# Fitting a nanobody to a head-to-tail stopper

How do you cover exposed aromatic and aliphatic side chains while accommodating the charged groups beside them? Nonpolar surfaces call for a close fit, while charges need water or a partner. This site on the head-to-tail stopper of Acrocarpospora macrocephala presents both to a nanobody.

Target sequence: MAGLPEIWLVHEVQVEPFAGAGAYGDTFGPAVTRAGFMEEKRRKIRDKNGAEVVSNSTFYTQLDHVADFPVGSRVAYAGRVSKVLTADRHDGAGLPLPSHLEVYLQ

Starting nanobody: QVQLVESGGGLVQAGDSLRLSCAASGRTSSILALGWFRQAPGKERERVASIHIRDGRIDYADSVKGRFTISRDNAKRTLYLQMNTLKPEDTAVYYCAALFSGFETYWGQGTQVTVSS

Backbone model:
């Protein structure tokens, strides 16, 4: 499977996948470490409901990690914790484009 | 299309310094990152140093941290690698590379660096 070029994936994040809302706040699964490419660029994006929100950074990673980044997950990077606003799947669809995941962070 | 041409390689002794240059020509818009990579015989190509274009973040491999410095001169469209305190383990072909927004990587042809003890 053609994915992102591993040699550029120099940034590591710790992600605690969102597991649901509970009586005492949100619950999260165990933290995992994932390599990727972090781009600290402010963007206007659309969330799962179609509303415009502002993302402060985008974490590019392999598509195989999509299950780790549901909306609401906590991503720790460089001493800071950010919330996943959305994670967009980019399937190469048989074209010579790499398949990858774009994780938009608050 | 971008073309990347490395220069500055050669034979040096352990403890010496060397400066590699990478001249970029052609289309350079949409570059996300520039970097230096190296490949020793029988080994996989590894990242040595990279610069992320939008935010200026620089990342080094642990094995070169404190000894190598990556920099760029935008006016000359040139990427540099200053290599100080060279060791025989640094012997490799060094490649300049550019990562484009579509995650396509363009490579130079490489320059040989040989460090004798």
């Amino acid at each position: 499977m053609a994915g992102l070029p591993e040699i550029w994936l120099v940034h590591e994040v710790q992600v605690e996948p969102f597991a649901g809302a509970g009586a005492y706040g949100d619950t999260f699964g165990p933290a995992v470490t994932r390599a990727g490419f972090m781009e600290e660029k402010r963007r206007k994006i659309r969330d799962k409901n179609g509303a415009e929100v502002v993302s402060n950074s985008t974490f590019y990673t392999q598509l195989d990690h999509v299950a780790d980044f549901p909306v609401g997950s906590r991503v720790a990077y460089a001493g800071r914790v950010s919330k996943v606003l959305t994670a967009d799947r980019h399937d190469g669809a048989g074209l010579p484009l790499p398949s990858h995941l774009e994780v938009y962070l608050q | 299309q971008v073309q990347l041409v490395e220069s500055g390689g050669g034979l040096v002794q352990a403890g010496d310094s060397l400066r590699l240059s990478c001249a970029a020509s052609g289309r350079t818009s949409s570059i996300l990152a520039l970097g230096w990579f190296r490949q020793a015989p029988g080994k996989e190509r590894e990242r040595v140093a990279s610069i992320h274009i939008r935010d200026g973040r620089i990342d080094y491999a642990d094995s070169v941290k404190g000894r190598f410095t990556i920099s760029r001169d935008n006016a000359k469209r040139t990427l540099y690698l200053q290599m100080n305190t060279l060791k025989p383990e640094d012997t490799a072909v060094y490649y300049c590379a550019a990562l484009f927004s579509g995650f396509e990587t363009y490579w130079g042809q490489g320059t040989q660096v040989t460090v004798s003890s």

All complexes here are modelled, so the outcomes are predictions, not measurements. Numbering is sequential along each chain, without an antibody scheme. In each step, a script makes substitutions in the parent, the best nanobody so far, and the result is compared with that parent.

## Step 1: Arg57His and Phe103Ile

Q: What happens with Arg57His in the CDR2 loop and Phe103Ile in CDR3?

A: The design ranks far lower. In the parent, Arg57 lies against target His11 and hydrogen-bonds to target Tyr77, while Phe103 covers target Leu4, Pro5 and Tyr60. The variant cannot be placed reliably, and neither substitution can be blamed alone.

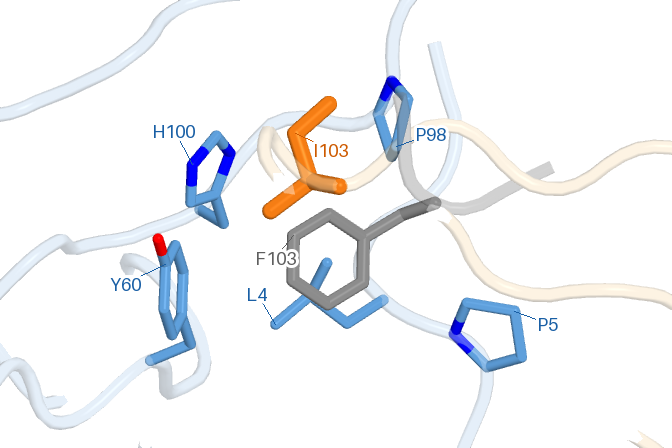
Phe103Ile, with the old side chain gray, the new one orange, and target residues including Leu4, Pro5 and Tyr60 blue. In every panel, a dashed line is a polar contact in that particular model; the text follows the consensus of the predictions, so the two can differ.

## Step 2: Ser101Arg

Q: What does adding a charge to CDR3 with Ser101Arg do?

A: Predicted affinity holds level, and the parent stays. Serine has no lasting contact, whereas arginine forms a salt bridge with target Glu39. It also approaches target Lys41 and Arg43, whose repulsion may cancel the benefit.

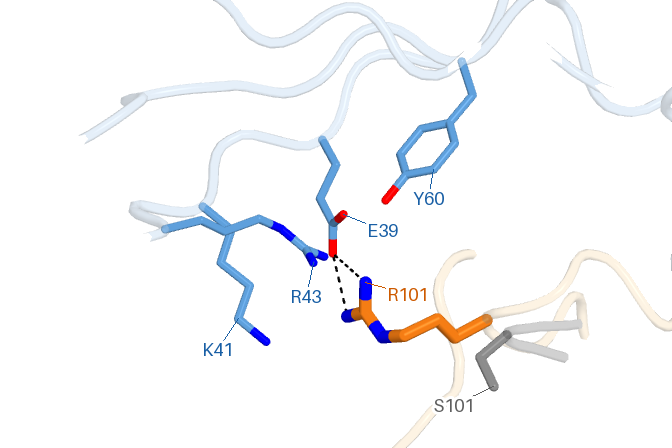
Ser101Arg with target Glu39, Lys41 and Arg43.

## Step 3: Phe103Lys and Thr105Ser

Q: How does CDR3 respond to Phe103Lys with Thr105Ser?

A: The modelled interface deteriorates sharply. The parent's Thr105 rests on target Trp8 and hydrogen-bonds to it. Serine keeps the hydroxyl but loses a methyl, and lysine puts a charge where a ring meets nonpolar surface. Either could hurt, though the new geometry is uncertain.

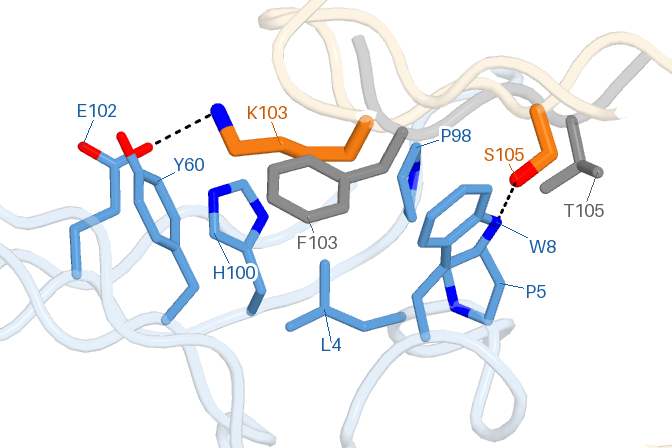
Phe103Lys and Thr105Ser with target Leu4, Trp8 and Tyr60.

## Step 4: Ala33Met and Phe103Glu

Q: What about Ala33Met in CDR1 alongside Phe103Glu?

A: Predicted affinity falls steeply, and no dependable arrangement emerges. The parent's Ala33 nestles against target Trp8 and Phe37. Methionine may crowd those rings, while glutamate probably suits the hydrophobic surroundings of binder position 103 poorly.

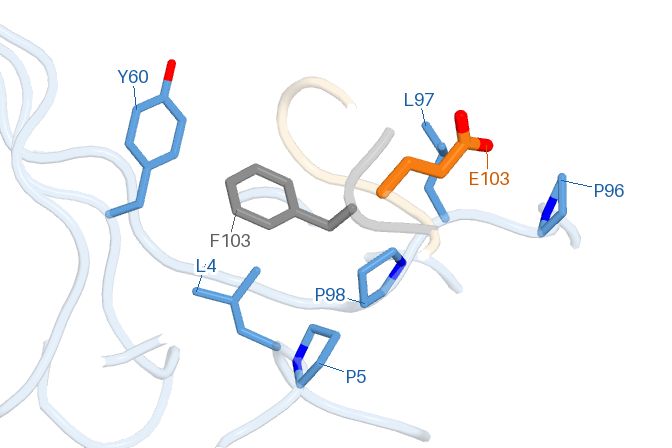
Phe103Glu with target Leu4, Pro5 and Tyr60.

## Step 5: Phe103Met

Q: How does Phe103Met, a flexible chain for a ring, fare?

A: It ranks about the same and is not kept. Methionine still meets target Leu4 and Tyr60, though it loses target Pro5. This suggests that the position can manage without an aromatic ring.

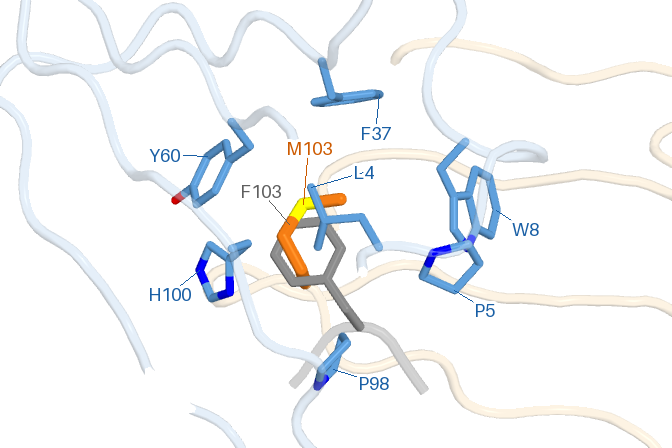
Phe103Met with target Leu4, Pro5 and Tyr60.

## Step 6: Leu34Val and Gly35Trp

Q: What follows from Leu34Val and Gly35Trp in CDR1?

A: The pair underperforms badly in silico. Both original residues only graze target Trp8, and the variant's contacts are unresolved. Tryptophan may not fit in the space a glycine occupies.

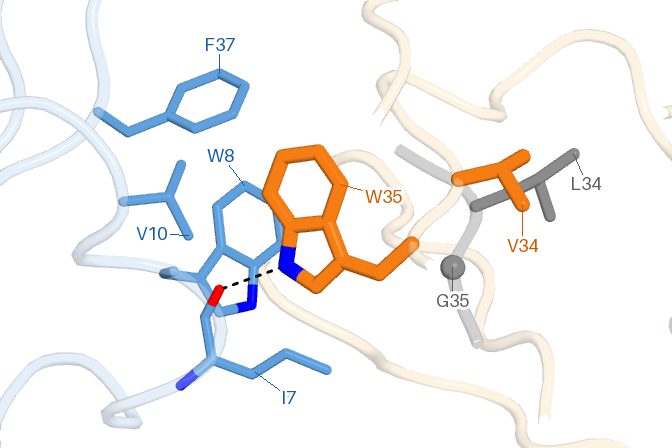
Gly35Trp and Leu34Val with target Ile7, Trp8 and Val10.

## Step 7: Leu32Asp

Q: Where does Leu32Asp, an acid in CDR1, rank?

A: It ranks lower, with no trustworthy placement. Leucine lightly brushes target Phe37 and Glu39, so aspartate may bring its negative charge too near the glutamate.

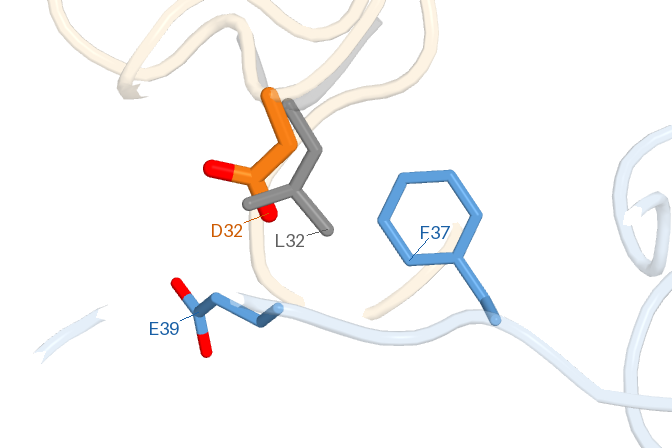
Leu32Asp with target Phe37 and Glu39.

## Step 8: Phe103Lys and Thr105Val

Q: What if Phe103Lys comes with Thr105Val?

A: Predicted affinity falls a long way, leaving the binding mode unclear. Valine mimics threonine's shape but lacks a hydroxyl to offer target Trp8. The lysine, shared with step 3, is a plausible cause but is not tested alone.

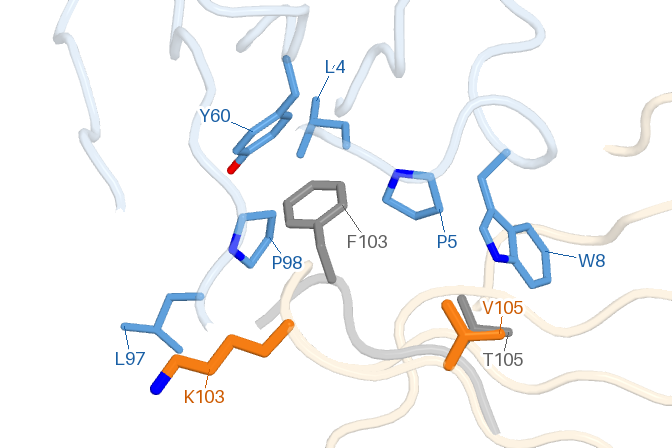
Phe103Lys and Thr105Val overlaid on the parent's pose, with target Leu4, Trp8 and Tyr60.

## Step 9: Gly35Ser and Leu99Met

Q: How do Gly35Ser in CDR1 and Leu99Met in CDR3 combine?

A: The modelled interface deteriorates greatly. The parent's Leu99 presses against target Trp8 and Phe37, and its Gly35 skims the same tryptophan. New contacts cannot be assigned, but either substitution might disturb that fit.

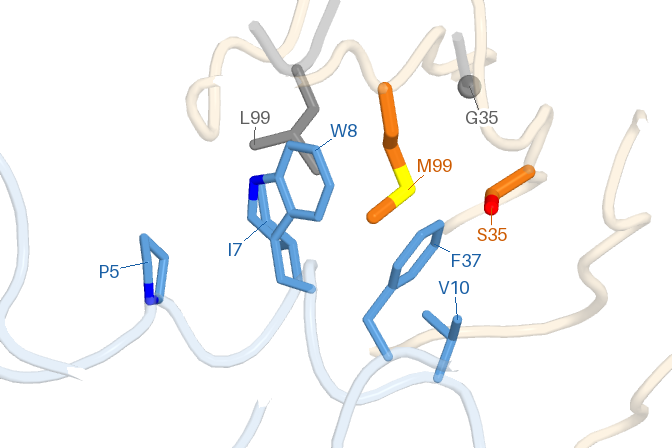
Leu99Met and Gly35Ser with target Trp8 and Phe37.

## Step 10: Leu34Phe and Leu99Val

Q: What comes of redistributing bulk with Leu34Phe and Leu99Val?

A: This design underperforms in silico and has no settled orientation. Valine may fall short of target Trp8 and Phe37, which Leu99 reaches. The binder's Leu34 hardly meets the target, so a ring there might act through the nanobody's own packing.

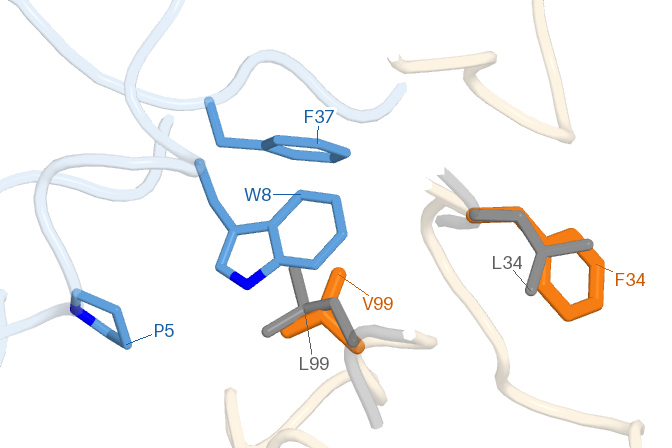
Leu99Val and Leu34Phe with target Pro5, Trp8 and Phe37.

## Step 11: Arg54Gly

Q: What happens when Arg54Gly removes a CDR2 side chain?

A: The ranking is essentially unchanged, so the parent remains. Arginine forms a salt bridge with target Glu39 but also lies against the like-charged target Lys41. Glycine makes no persistent contact, perhaps shedding attraction and repulsion about equally.

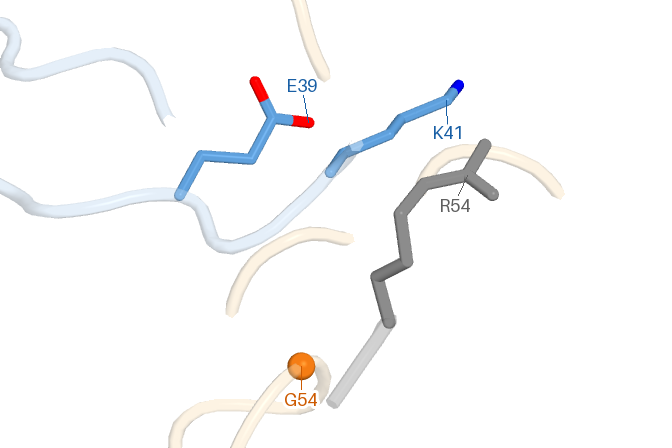
Arg54Gly with target Glu39 and Lys41.

## Step 12: Leu99Phe

Q: How does Leu99Phe, an added ring in CDR3, perform?

A: It ranks far lower. Leucine fits against target Trp8 and Phe37, whereas the phenylalanine variant cannot be positioned with confidence. The contacts do not explain the loss.

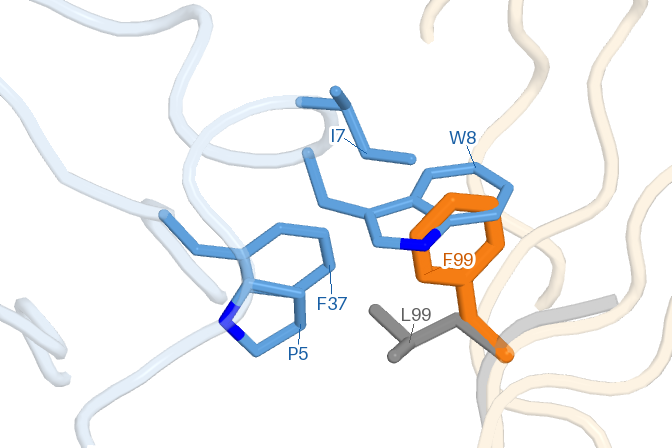
Leu99Phe overlaid on the parent's pose, with target Pro5, Trp8 and Phe37.

## Step 13: Phe103Tyr

Q: What does the extra hydroxyl of Phe103Tyr do?

A: Predicted affinity falls sharply, and the complex becomes uncertain. Phenylalanine sits among target Leu4, Pro5 and Tyr60. Since methionine is tolerated there, the hydroxyl may lack either room or a hydrogen-bond partner.

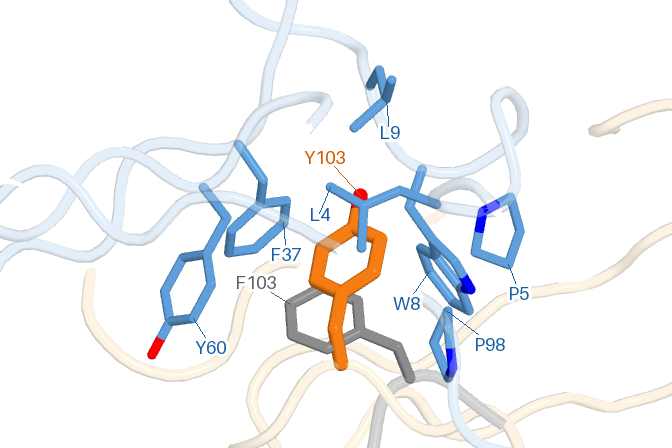
Phe103Tyr with target Leu4, Pro5 and Tyr60.

## Step 14: Leu34Phe and Gly35Asn

Q: How does CDR1 take Leu34Phe with Gly35Asn?

A: The variant underperforms heavily in silico. The original residues make only glancing contact with target Trp8, and their replacements have no reliable placement. Every Gly35 replacement accompanies a large loss, hinting at tight space, although each comes with another substitution.

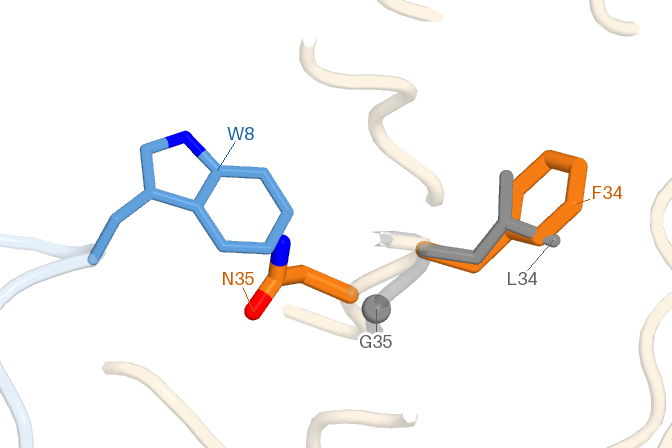
Gly35Asn and Leu34Phe overlaid on the parent's pose, with target Trp8.

## Step 15: Arg57Glu

Q: What does reversing a CDR2 charge with Arg57Glu bring?

A: The modelled interface deteriorates. Arginine reaches along target His11 to hydrogen-bond with target Tyr77. Glutamate's position is unresolved, but a shorter side chain without arginine's donor groups probably cannot reproduce this.

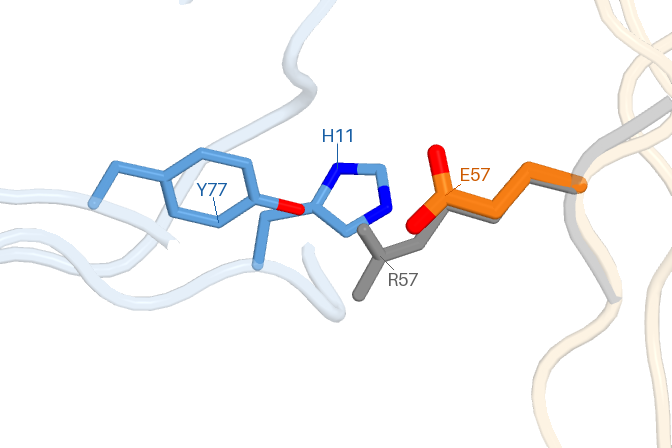
Arg57Glu overlaid on the parent's pose, with target His11 and Tyr77.

## Step 16: Ala33Leu

Q: What is the effect of enlarging a CDR1 side chain with Ala33Leu?

A: Predicted affinity falls, with no clear binding geometry. Alanine's methyl already meets target Trp8 and Phe37, so leucine may push the surfaces apart.

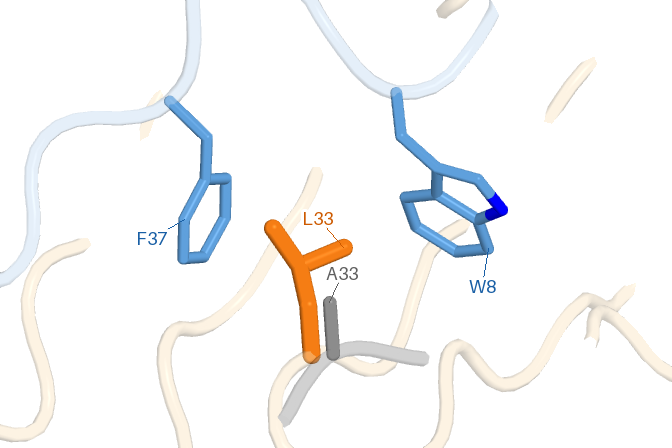
Ala33Leu with target Trp8 and Phe37.

## Step 17: Arg54Ser and Leu99Phe

Q: What happens when Arg54Ser accompanies Leu99Phe?

A: The pair far outperforms the parent in silico, and both substitutions are carried forward. Ser54 gives up arginine's contacts with target Glu39 and Lys41, instead resting on target Glu40 and hydrogen-bonding to its backbone. Phe99 keeps leucine's partners, target Trp8 and Phe37, and adds target Pro5.

Leu99Phe alone ranks far lower, so context matters: serine may let the nanobody settle in a way that accommodates the ring. Without Arg54Ser alone, the gain cannot be divided between them.

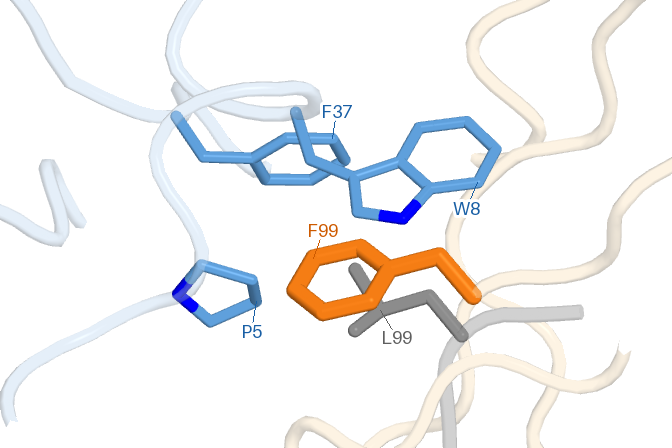
Leu99Phe with target Pro5, Trp8 and Phe37.

## Step 18: His52Thr

Q: How does His52Thr in CDR2 affect this new parent?

A: Predicted affinity rises greatly, and the substitution is kept. Threonine retains histidine's packing against target His11 and Phe37 but loses its hydrogen bond to the backbone of target Met38. The contacts alone do not explain the gain, though a smaller side chain may seat more easily.

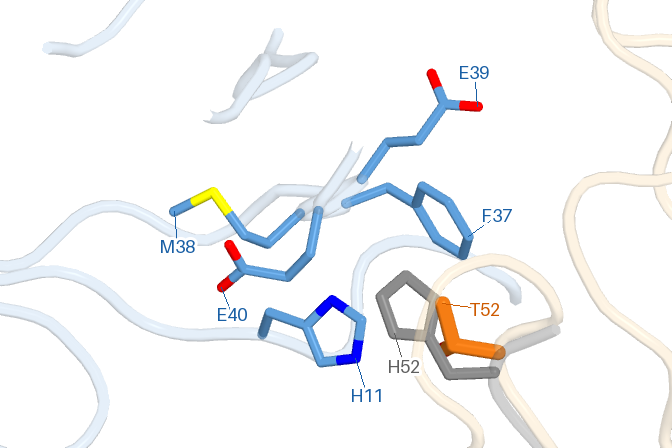
His52Thr with target His11, Phe37 and Met38.

## What this target wants

The best design carries His52Thr, Arg54Ser and Leu99Phe. It ranks far higher than the start, with a confidently predicted interface.

Final nanobody: QVQLVESGGGLVQAGDSLRLSCAASGRTSSILALGWFRQAPGKERERVASITISDGRIDYADSVKGRFTISRDNAKRTLYLQMNTLKPEDTAVYYCAAFFSGFETYWGQGTQVTVSS

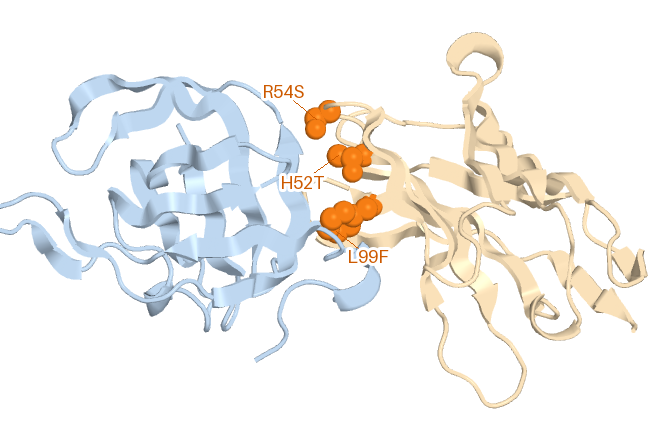
The final complex, with the target pale blue, the binder pale orange and the substituted side chains as orange spheres.

The predictions favor a close, largely nonpolar fit around target Trp8 and Phe37. Binder Ala33 and Phe99 touch both rings, while binder Ala97 and the hydrogen-bonding Thr105 meet the tryptophan. The nanobody's own framework Phe37 and Trp107 cover target Ile7. Binder position 103 prefers phenylalanine or methionine against target Leu4 and Tyr60.

In CDR2, they favor compact polar residues, Thr52 and Ser54, with the long Arg57 reaching target His11 and Tyr77. Keep binder Phe99 together with Ser54, since the ring is favored only in that company.

On the binder, the predictions argue against bulk at 33, acids at 32 and 57, and tyrosine at 103. Charges at 103 and replacements for Gly35 also look unfavorable, though that evidence comes from paired substitutions. Salt bridges to target Glu39 offer little predicted benefit, probably because positive target residues lie so close.